# A nanobody against a stress-response A/B barrel protein

The target is a stress-response A/B barrel domain-containing protein from Gammaproteobacteria.

Target sequence: MFKRIVLLKSPDAAAVSTLLQELHAFPGQVPGLVAVEVIADSGERSLGFDQGFILTFTDESVLPGWREHPLHAGFRPRLRALCQMLIFDYPHPAPAHQKEDHYAYV

Starting nanobody, numbered sequentially: QVQLVESGGGLVQSGDSLRLSCTASGRVPSVVLMGWYRQAPGKRRELVADINKFGFTDYADSVKGRFTISRDNTKDTVYLQMNSLKPEDTAVYYCNALVGDGYTEYWGKGTQVTVSS

Backbone model:
Amino acid sequence: MFKRIVLLKSPDAAAVSTLLQELHAFPGQVPGLVAVEVIADSGERSLGFDQGFILTFTDESVLPGWREHPLHAGFRPRLRALCQMLIFDYPHPAPAHQKEDHYAYV
Amino acid sequence: QVQLVESGGGLVQSGDSLRLSCTASGRVPSVVLMGWYRQAPGKRRELVADINKFGFTDYADSVKGRFTISRDNTKDTVYLQMNSLKPEDTAVYYCNALVGDGYTEYWGKGTQVTVSS
């Protein structure tokens, strides 16, 4: 798996929140995009980056197709019009399902 | 209706600087995002930099630290300062703008930048 965290700073939080709702429809339409999580800061240490989202891809090789996808091409400019963005990308290993046997140990 | 007019392209040597400008004219609603894309022969058009109405900027990794985008909101004008130019920066540079609540997209006709080694 490969994950992208996007944190957003904007003077117009309501417009950002509305725009982020569109992301929920992207899994199943974008090849290799497995999941979308829309997130909001519940604390006071975000430096004004109060909203964001997490994209989960099957692997890093999906990113060129995502960048060129019509849904991204329509979404990114509108997000950029509203926000400063902080993007953090990292490889994410598959869930450790063998470690779910923790209850069997105790 | 909005028209985008680019200027400042040309032929320069590797290591030189250029400054592009783009002005939105006509009956211009609020310009919410302006920026620059470029297209080299045989390649796809790619984002170079943009700046929104709040002054937040974004840059392609290949130009970060060398190029600076800025905006004069009083004239609906965006500037691209291009320093330390490389032959790989050779392309047609297109101004792009999103306008109004509908995010209507406009493109300039493009300006050639050629960087010789």
């Amino acid at each position: 798996m490969f994950k992208r965290i996007v944190l957003l700073k904007s003077p117009d939080a309501a417009a950002v929140s509305t725009l982020l709702q569109e992301l929920h429809a992207f899994p199943g339409q974008v090849p290799g995009l497995v999941a979308v999580e829309v997130i909001a800061d519940s604390g006071e240490r975000s430096l004004g980056f109060d909203q964001g989202f997490i994209l989960t891809f099957t692997d890093e090789s999906v990113l060129p197709g995502w960048r060129e996808h019509p849904l991204h091409a329509g979404f990114r400019p509108r997000l950029r019009a509203l926000c400063q963005m902080l993007i953090f990308d990292y490889p994410h290993p598959a869930p450790a399902h063998q470690k779910e046997d923790h209850y069997a140990y105790v | 209706q909005v028209q985008l007019v680019e200027s400042g392209g040309g032929l320069v040597q590797s290591g030189d600087s250029l400054r592009l400008s783009c002005t939105a004219s006509g009956r211009v609603p609020s310009v919410v995002l302006m920026g620059w894309y470029r297209q080299a022969p045989g390649k796809r058009r790619e984002l170079v930099a943009d700046i929104n109405k709040f002054g937040f900027t974004d840059y392609a990794d290949s130009v970060k630290g060398r190029f600076t985008i800025s905006r004069d909101n009083t004239k609906d004008t965006v500037y691209l300062q291009m320093n330390s130019l490389k032959p790989e920066d050779t392309a047609v540079y297109y101004c792009n703008a999103l306008v109004g609540d509908g995010y209507t997209e406009y493109w300039g006709k493009g300006t050639q930048v050629t960087v010789s080694s």

All structures and binding effects here are computed rather than measured, and could be mistaken.

## CDR2 and the target's helix

Given V32N+I51R+N52L+F56Q, the mutant is expected to fall far short of the starting template in binding. It has no reliable pose. In the template, binder N52 hydrogen-bonds to the backbone of target R80 and C83, where a helix ends, while F56 lies against target C83 and Q84. Leucine's side chain cannot make those bonds, which may contribute.

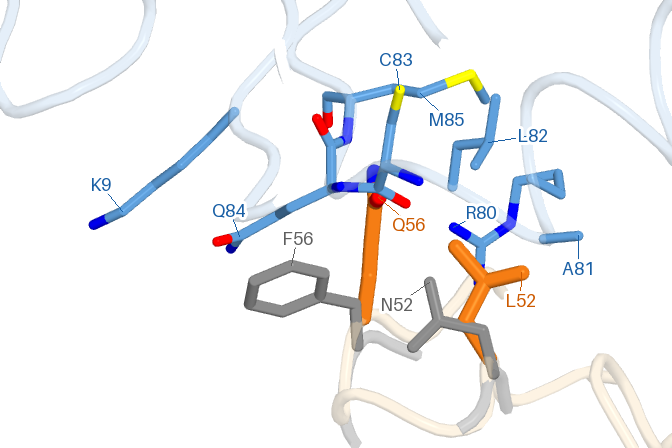
F56Q and N52L overlaid on the template's pose near target R80, C83 and Q84, with old side chains gray, new ones orange and target residues blue. The close-ups each come from a single predicted structure, whose polar contacts are dashed; only those that persist from model to model count as bonds in the text.

When V31I+V99T+D101P+Y103W is applied, binding should stay about the same. In CDR3, W103 covers target R78 and A81 just as tyrosine does, and the other positions make no lasting contact. The template stays.

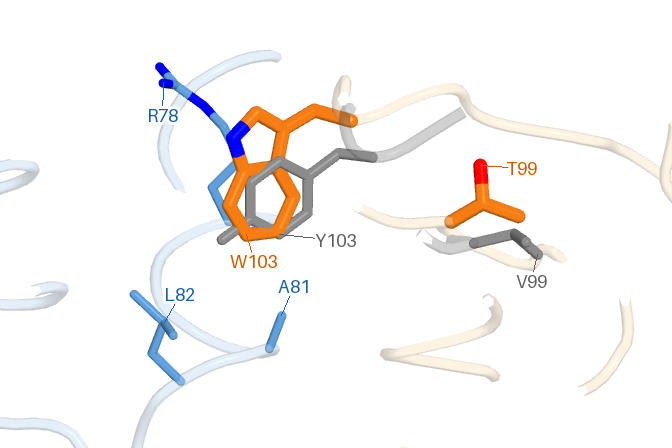
Y103W and V99T, with target R78, A81 and L82.

When L33N+D50S+F56Y+L98Y is modeled, the complex is destabilized. Binder D50 pairs with target R76 and R80, and L33 rests on target P77, R80 and A81; their replacements only graze R80. The pose shifts and binder D58 lets go of R76. Y56 newly reaches target K9 and P11, apparently without making up the loss.

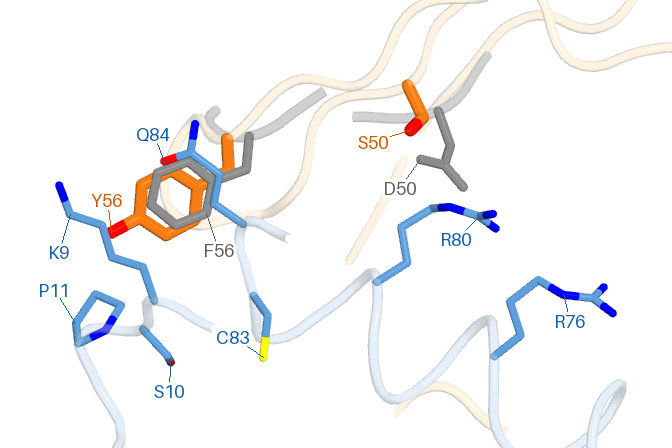
F56Y and D50S, with target K9, P11, R76 and R80.

Once L33K+N52M+F54Y+L98I is introduced, the predicted interaction weakens sharply, leaving no dependable pose. Binder N52 again loses its amide, and K33 would bring positive charge beside target R80, so either could be responsible.

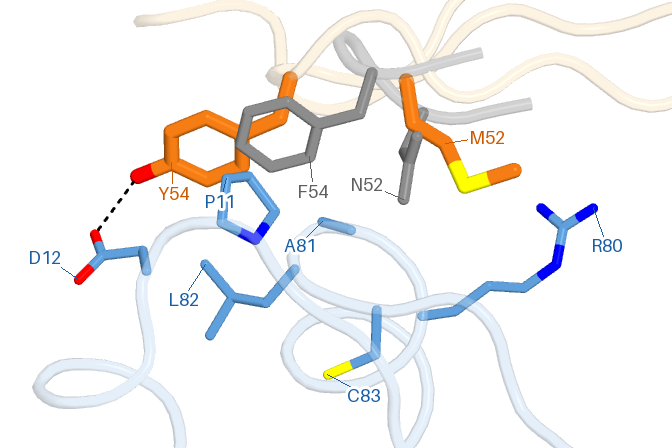
N52M and F54Y, with target P11, R80 and C83.

## CDR3 and the target's P11–D12 loop

Given V31I+V32A+G100R+Y103W, the mutant is expected to surpass the template, and it becomes the new one. Where glycine had no stable contact, binder R100 forms a salt bridge with target D12. W103 extends to target L82, which binder F54 releases, and the smaller A32 only brushes target A81. Since V31I and Y103W appeared in a neutral mutant, the salt bridge is a plausible explanation, though it is not isolated.

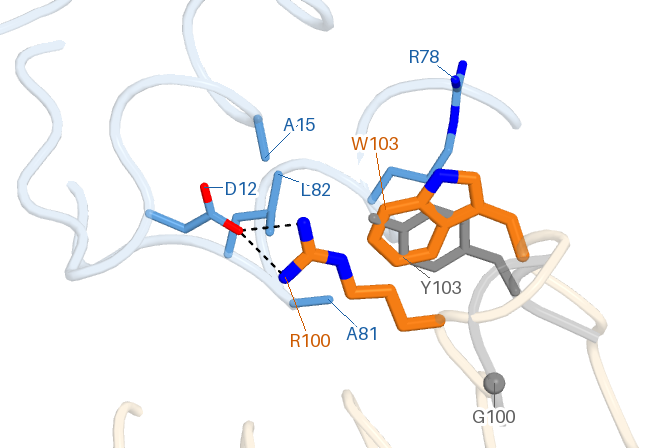
Y103W and G100R, with target D12, R78, A81 and L82.

When F54G+F56L+L98F+R100G is applied, binding should weaken greatly. The glycines give up target P11 and D12, releasing that loop, and L56 keeps its backbone bond to target R80 but loses C83. The pose moves, and binder N52 no longer bonds to C83 either.

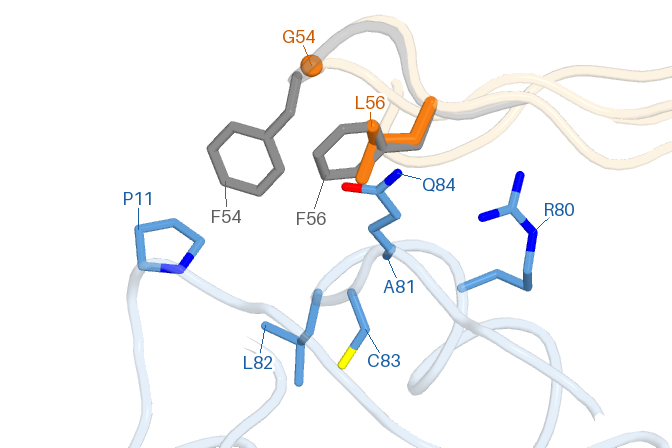
F56L and F54G, with target P11, R80, C83 and Q84.

When K53A+F54M+V99T+D101P is modeled, the complex is stabilized, and this mutant takes over as template. Binder M54 keeps target P11 and adds C83, perhaps because a flexible chain fits between them better than a ring. The other positions have no persistent contact, although removing K53 could help near an arginine-rich surface and P101 could stiffen CDR3. The credit belongs to the set.

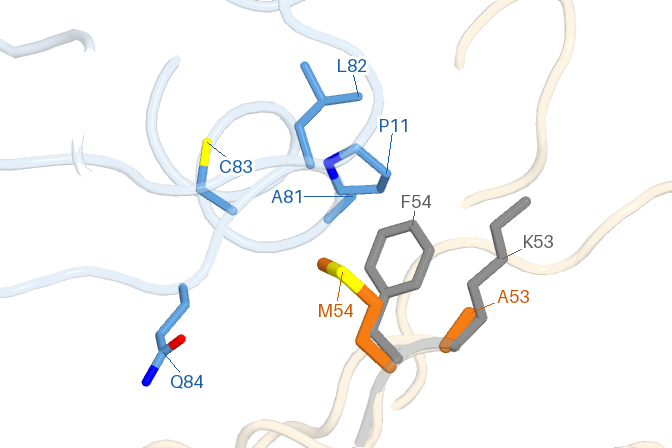
F54M and K53A, with target P11, L82 and C83.

## Around target R76 and R80

Once L33I+D50E+D58E+R100S is introduced, the predicted interaction is much weaker. Binder E50 retains target R80 but loses R76, and E58 only skims R76. Their charge is unchanged, which suggests that aspartate's shorter reach matters. However, I33 also loses target P77 and S100 abandons D12.

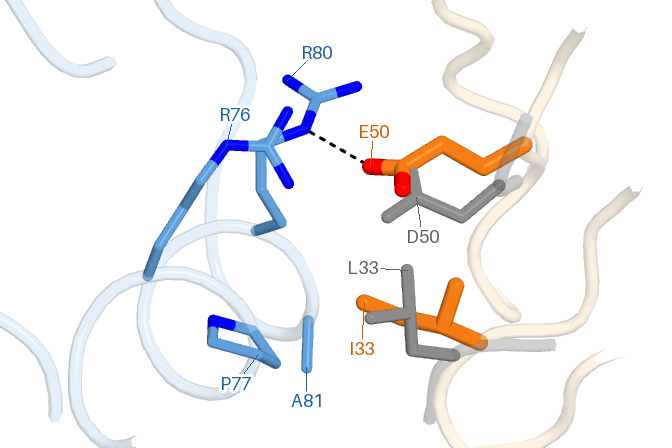
L33I and D50E, with target R76, P77, R80 and A81.

Given A32N+L33Y+D50K+L98Q, the mutant is expected to bind far less well than the template. No convincing pose emerges. Binder K50 would face target R76 and R80 with like charge, while Q98 puts a polar group where leucine lies against target P77 and R78.

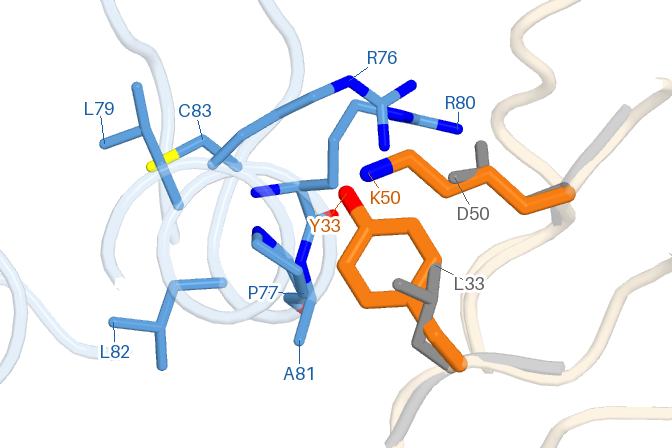
L33Y and D50K overlaid on the template's pose, with target R76, P77 and R80.

When D50Q+N52V+F56S+W103A is applied, binding should fall steeply. The mutant cannot be placed with confidence, probably because it sheds so much together: the binder's charge at 50, its backbone-binding amide at 52 and the aromatic surfaces at 56 and 103.

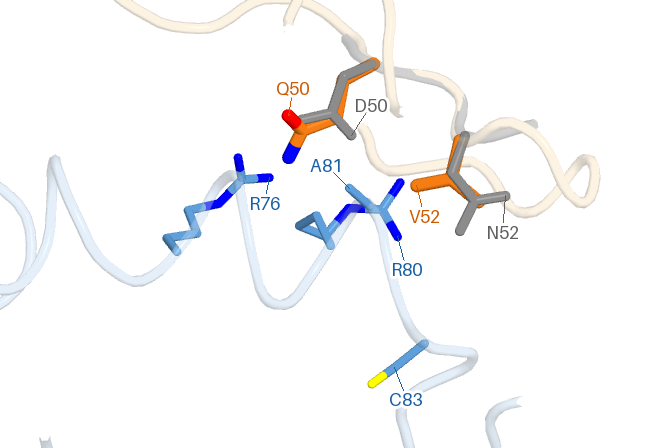
N52V and D50Q overlaid on the template's pose, with target R76, R80 and C83.

When N52R+F56K+T57D+D58I is modeled, the complex is severely destabilized and its pose is uncertain. Binder R52 and K56 would crowd positive charge around target R80, while I58 cannot keep the salt bridge to R76. An acid at binder 57 evidently does not rescue the combination.

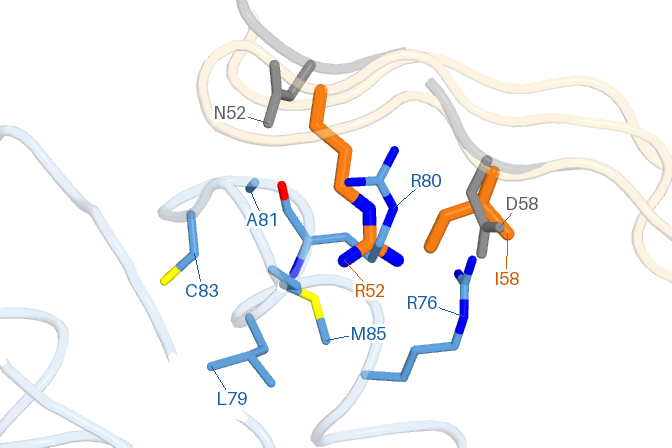
N52R and D58I overlaid on the template's pose, with target R76, R80 and C83.

## The helix face from P77 to A81

Once L33I+I51L+L98F+W103G is introduced, the predicted interaction largely falls away, with no trustworthy pose. Glycine removes the binder's ring over target R78, A81 and L82, and both leucines on target P77 change shape. The acids remain, suggesting that charge pairing needs close nonpolar packing beside it.

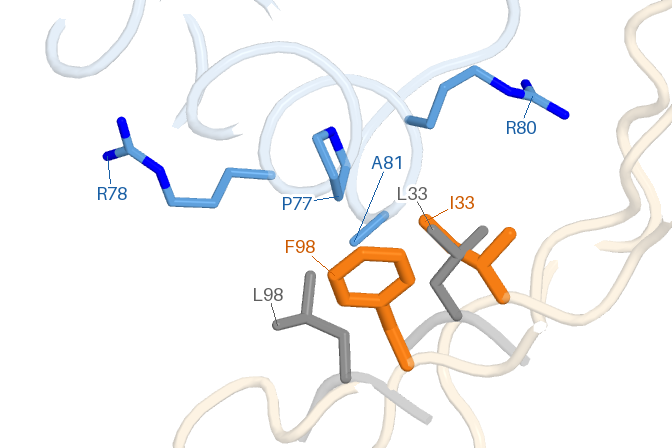
L33I and L98F, with target P77, R78, R80 and A81.

Given L33W+D50L+T57G+R100F, the mutant is expected to fall well below the template. It finds no settled pose. Hydrophobic residues at binder 50 and 100 cannot form the salt bridges to target R76, R80 and D12, and W33 may be too bulky against the helix.

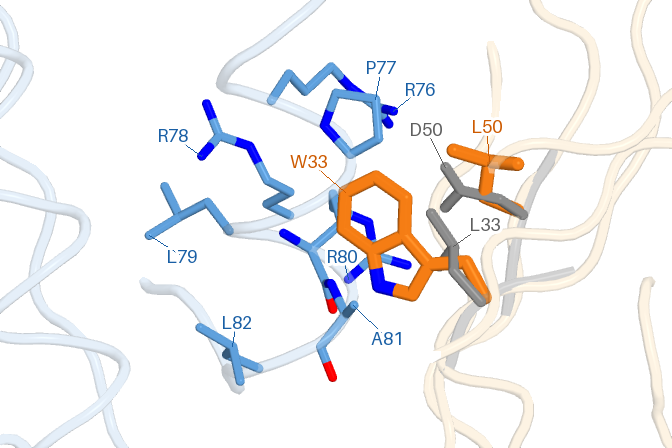
L33W and D50L overlaid on the template's pose, with target R76, P77, R80 and A81.

When L33W+D50Y+T57E+L98T is applied, binding should weaken drastically. The pose is again unresolved, this time with binder R100 retained. Large rings replace the leucine and aspartate that meet target R80, so crowding and lost charge pairing are both plausible causes.

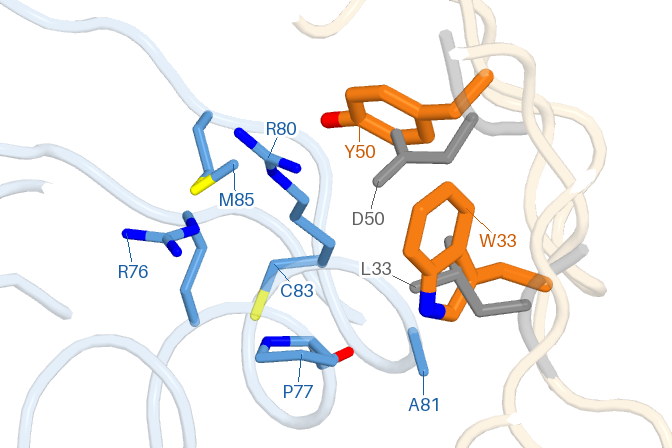
L33W and D50Y, with target R76, P77, R80 and A81.

When L33M+D50N+F56Q+T57S is modeled, the complex is strongly destabilized. Binder N50 hydrogen-bonds to target R80 but forms no salt bridge, hinting that aspartate's shape without its charge is insufficient. M33 loses target P77, Q56 loses the backbone bond to R80, and framework R44 parts from target E68.

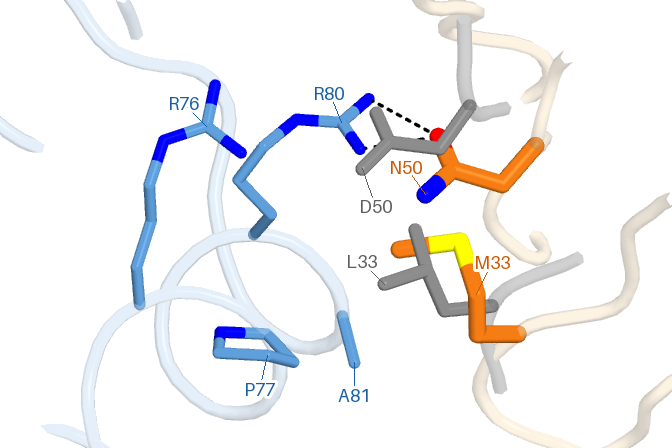
L33M and D50N, with target R76, P77, R80 and A81.

## CDR2 beside target C83 and Q84

Once N52E+M54L+D58Q+R100N is introduced, the predicted interaction weakens markedly and no pose is credible. Unlike asparagine, binder E52 cannot donate a side-chain hydrogen bond to the target's backbone carbonyls. Q58 and N100 also remove the charges that pair with target R76 and D12.

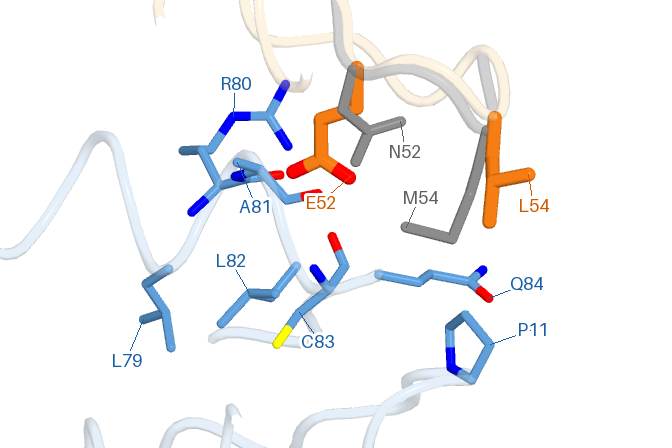
N52E and M54L overlaid on the template's pose, with target P11, R80 and C83.

Given P29S+S30T+M54F+F56W, the mutant is expected to fall short of the template. Binder F54 holds target P11 but loses C83, which W56 picks up while keeping its backbone bond to R80. The CDR1 changes have no regular contact with the target.

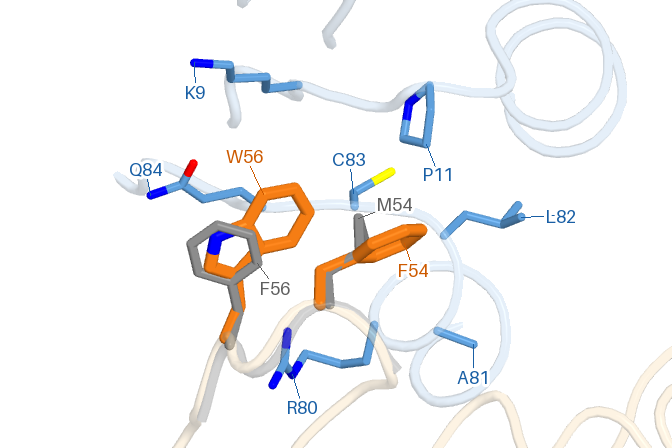
F56W and M54F, with target P11, R80, C83 and Q84.

When M34T+M54F+F56W+E105D is applied, binding should weaken. Target C83 again passes from binder 54 to 56, and neither T34 nor D105 engages the target steadily. Suspicion therefore falls on the shared pair of changes.

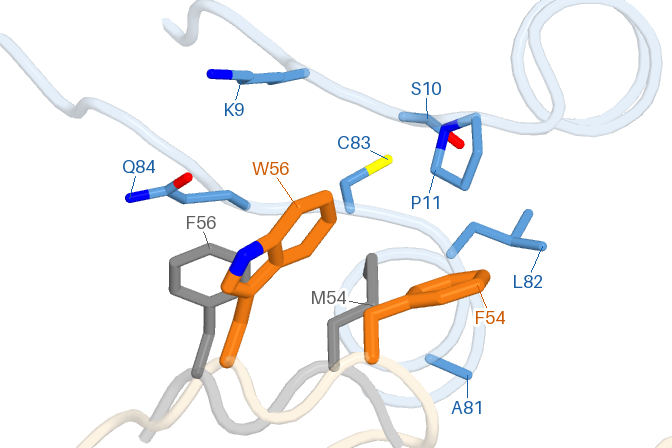
M54F and F56W, with target P11, C83 and Q84.

When P29S+M54F+F56W+P101V is modeled, the complex is destabilized. The same handover of target C83 occurs, with no sustained contact from binder S29 or V101. The recurring loss suggests that F54 with W56 fits less well than M54 with F56, though the contacts do not show why or which change is responsible.

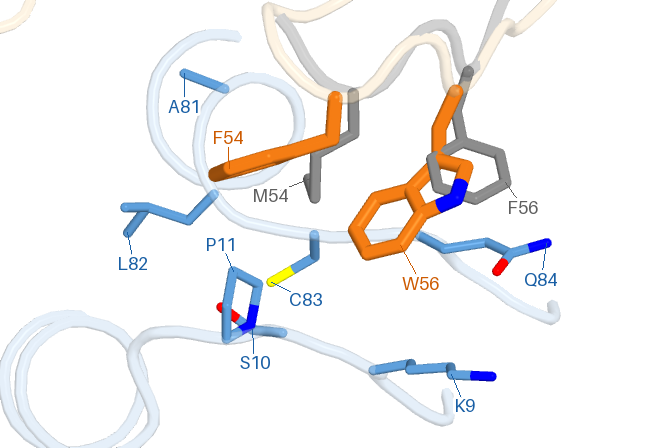
F56W and M54F, with target K9, P11, C83 and Q84.

## What the target wants

The best design carries V31I+V32A+G100R+Y103W and K53A+F54M+V99T+D101P. It has a confidently modeled interface and is predicted to bind far better than the start.

Final sequence: QVQLVESGGGLVQSGDSLRLSCTASGRVPSIALMGWYRQAPGKRRELVADINAMGFTDYADSVKGRFTISRDNTKDTVYLQMNSLKPEDTAVYYCNALTRPGWTEYWGKGTQVTVSS

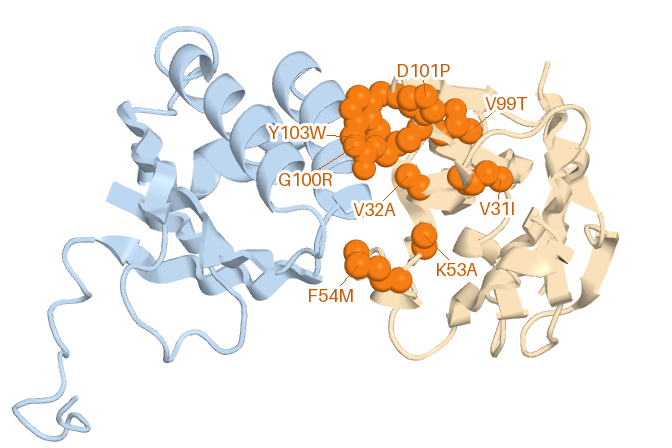
The final complex, with the target pale blue, the binder pale orange and side chains that differ from the start as orange spheres.

The predictions favor short acids at binder 50 and 58, facing target R76 and R80, and asparagine at 52 to bond with the backbone where the helix ends. They favor leucines at binder 33 and 98 against target P77, and a large aromatic at 103 over R78, A81 and L82. Toward the edge, the preferred binder has M54 on target P11 and C83, F56 on Q84, and R100 paired with D12. Framework R44 pairs with target E68, but is never varied.

They disfavor lengthening, neutralizing or reversing the binder's acids, replacing N52, putting bulky or polar groups at 33, stripping the ring from 56 or 103, and combining F54 with W56. Because the changes always come in groups, each of these preferences is an inference.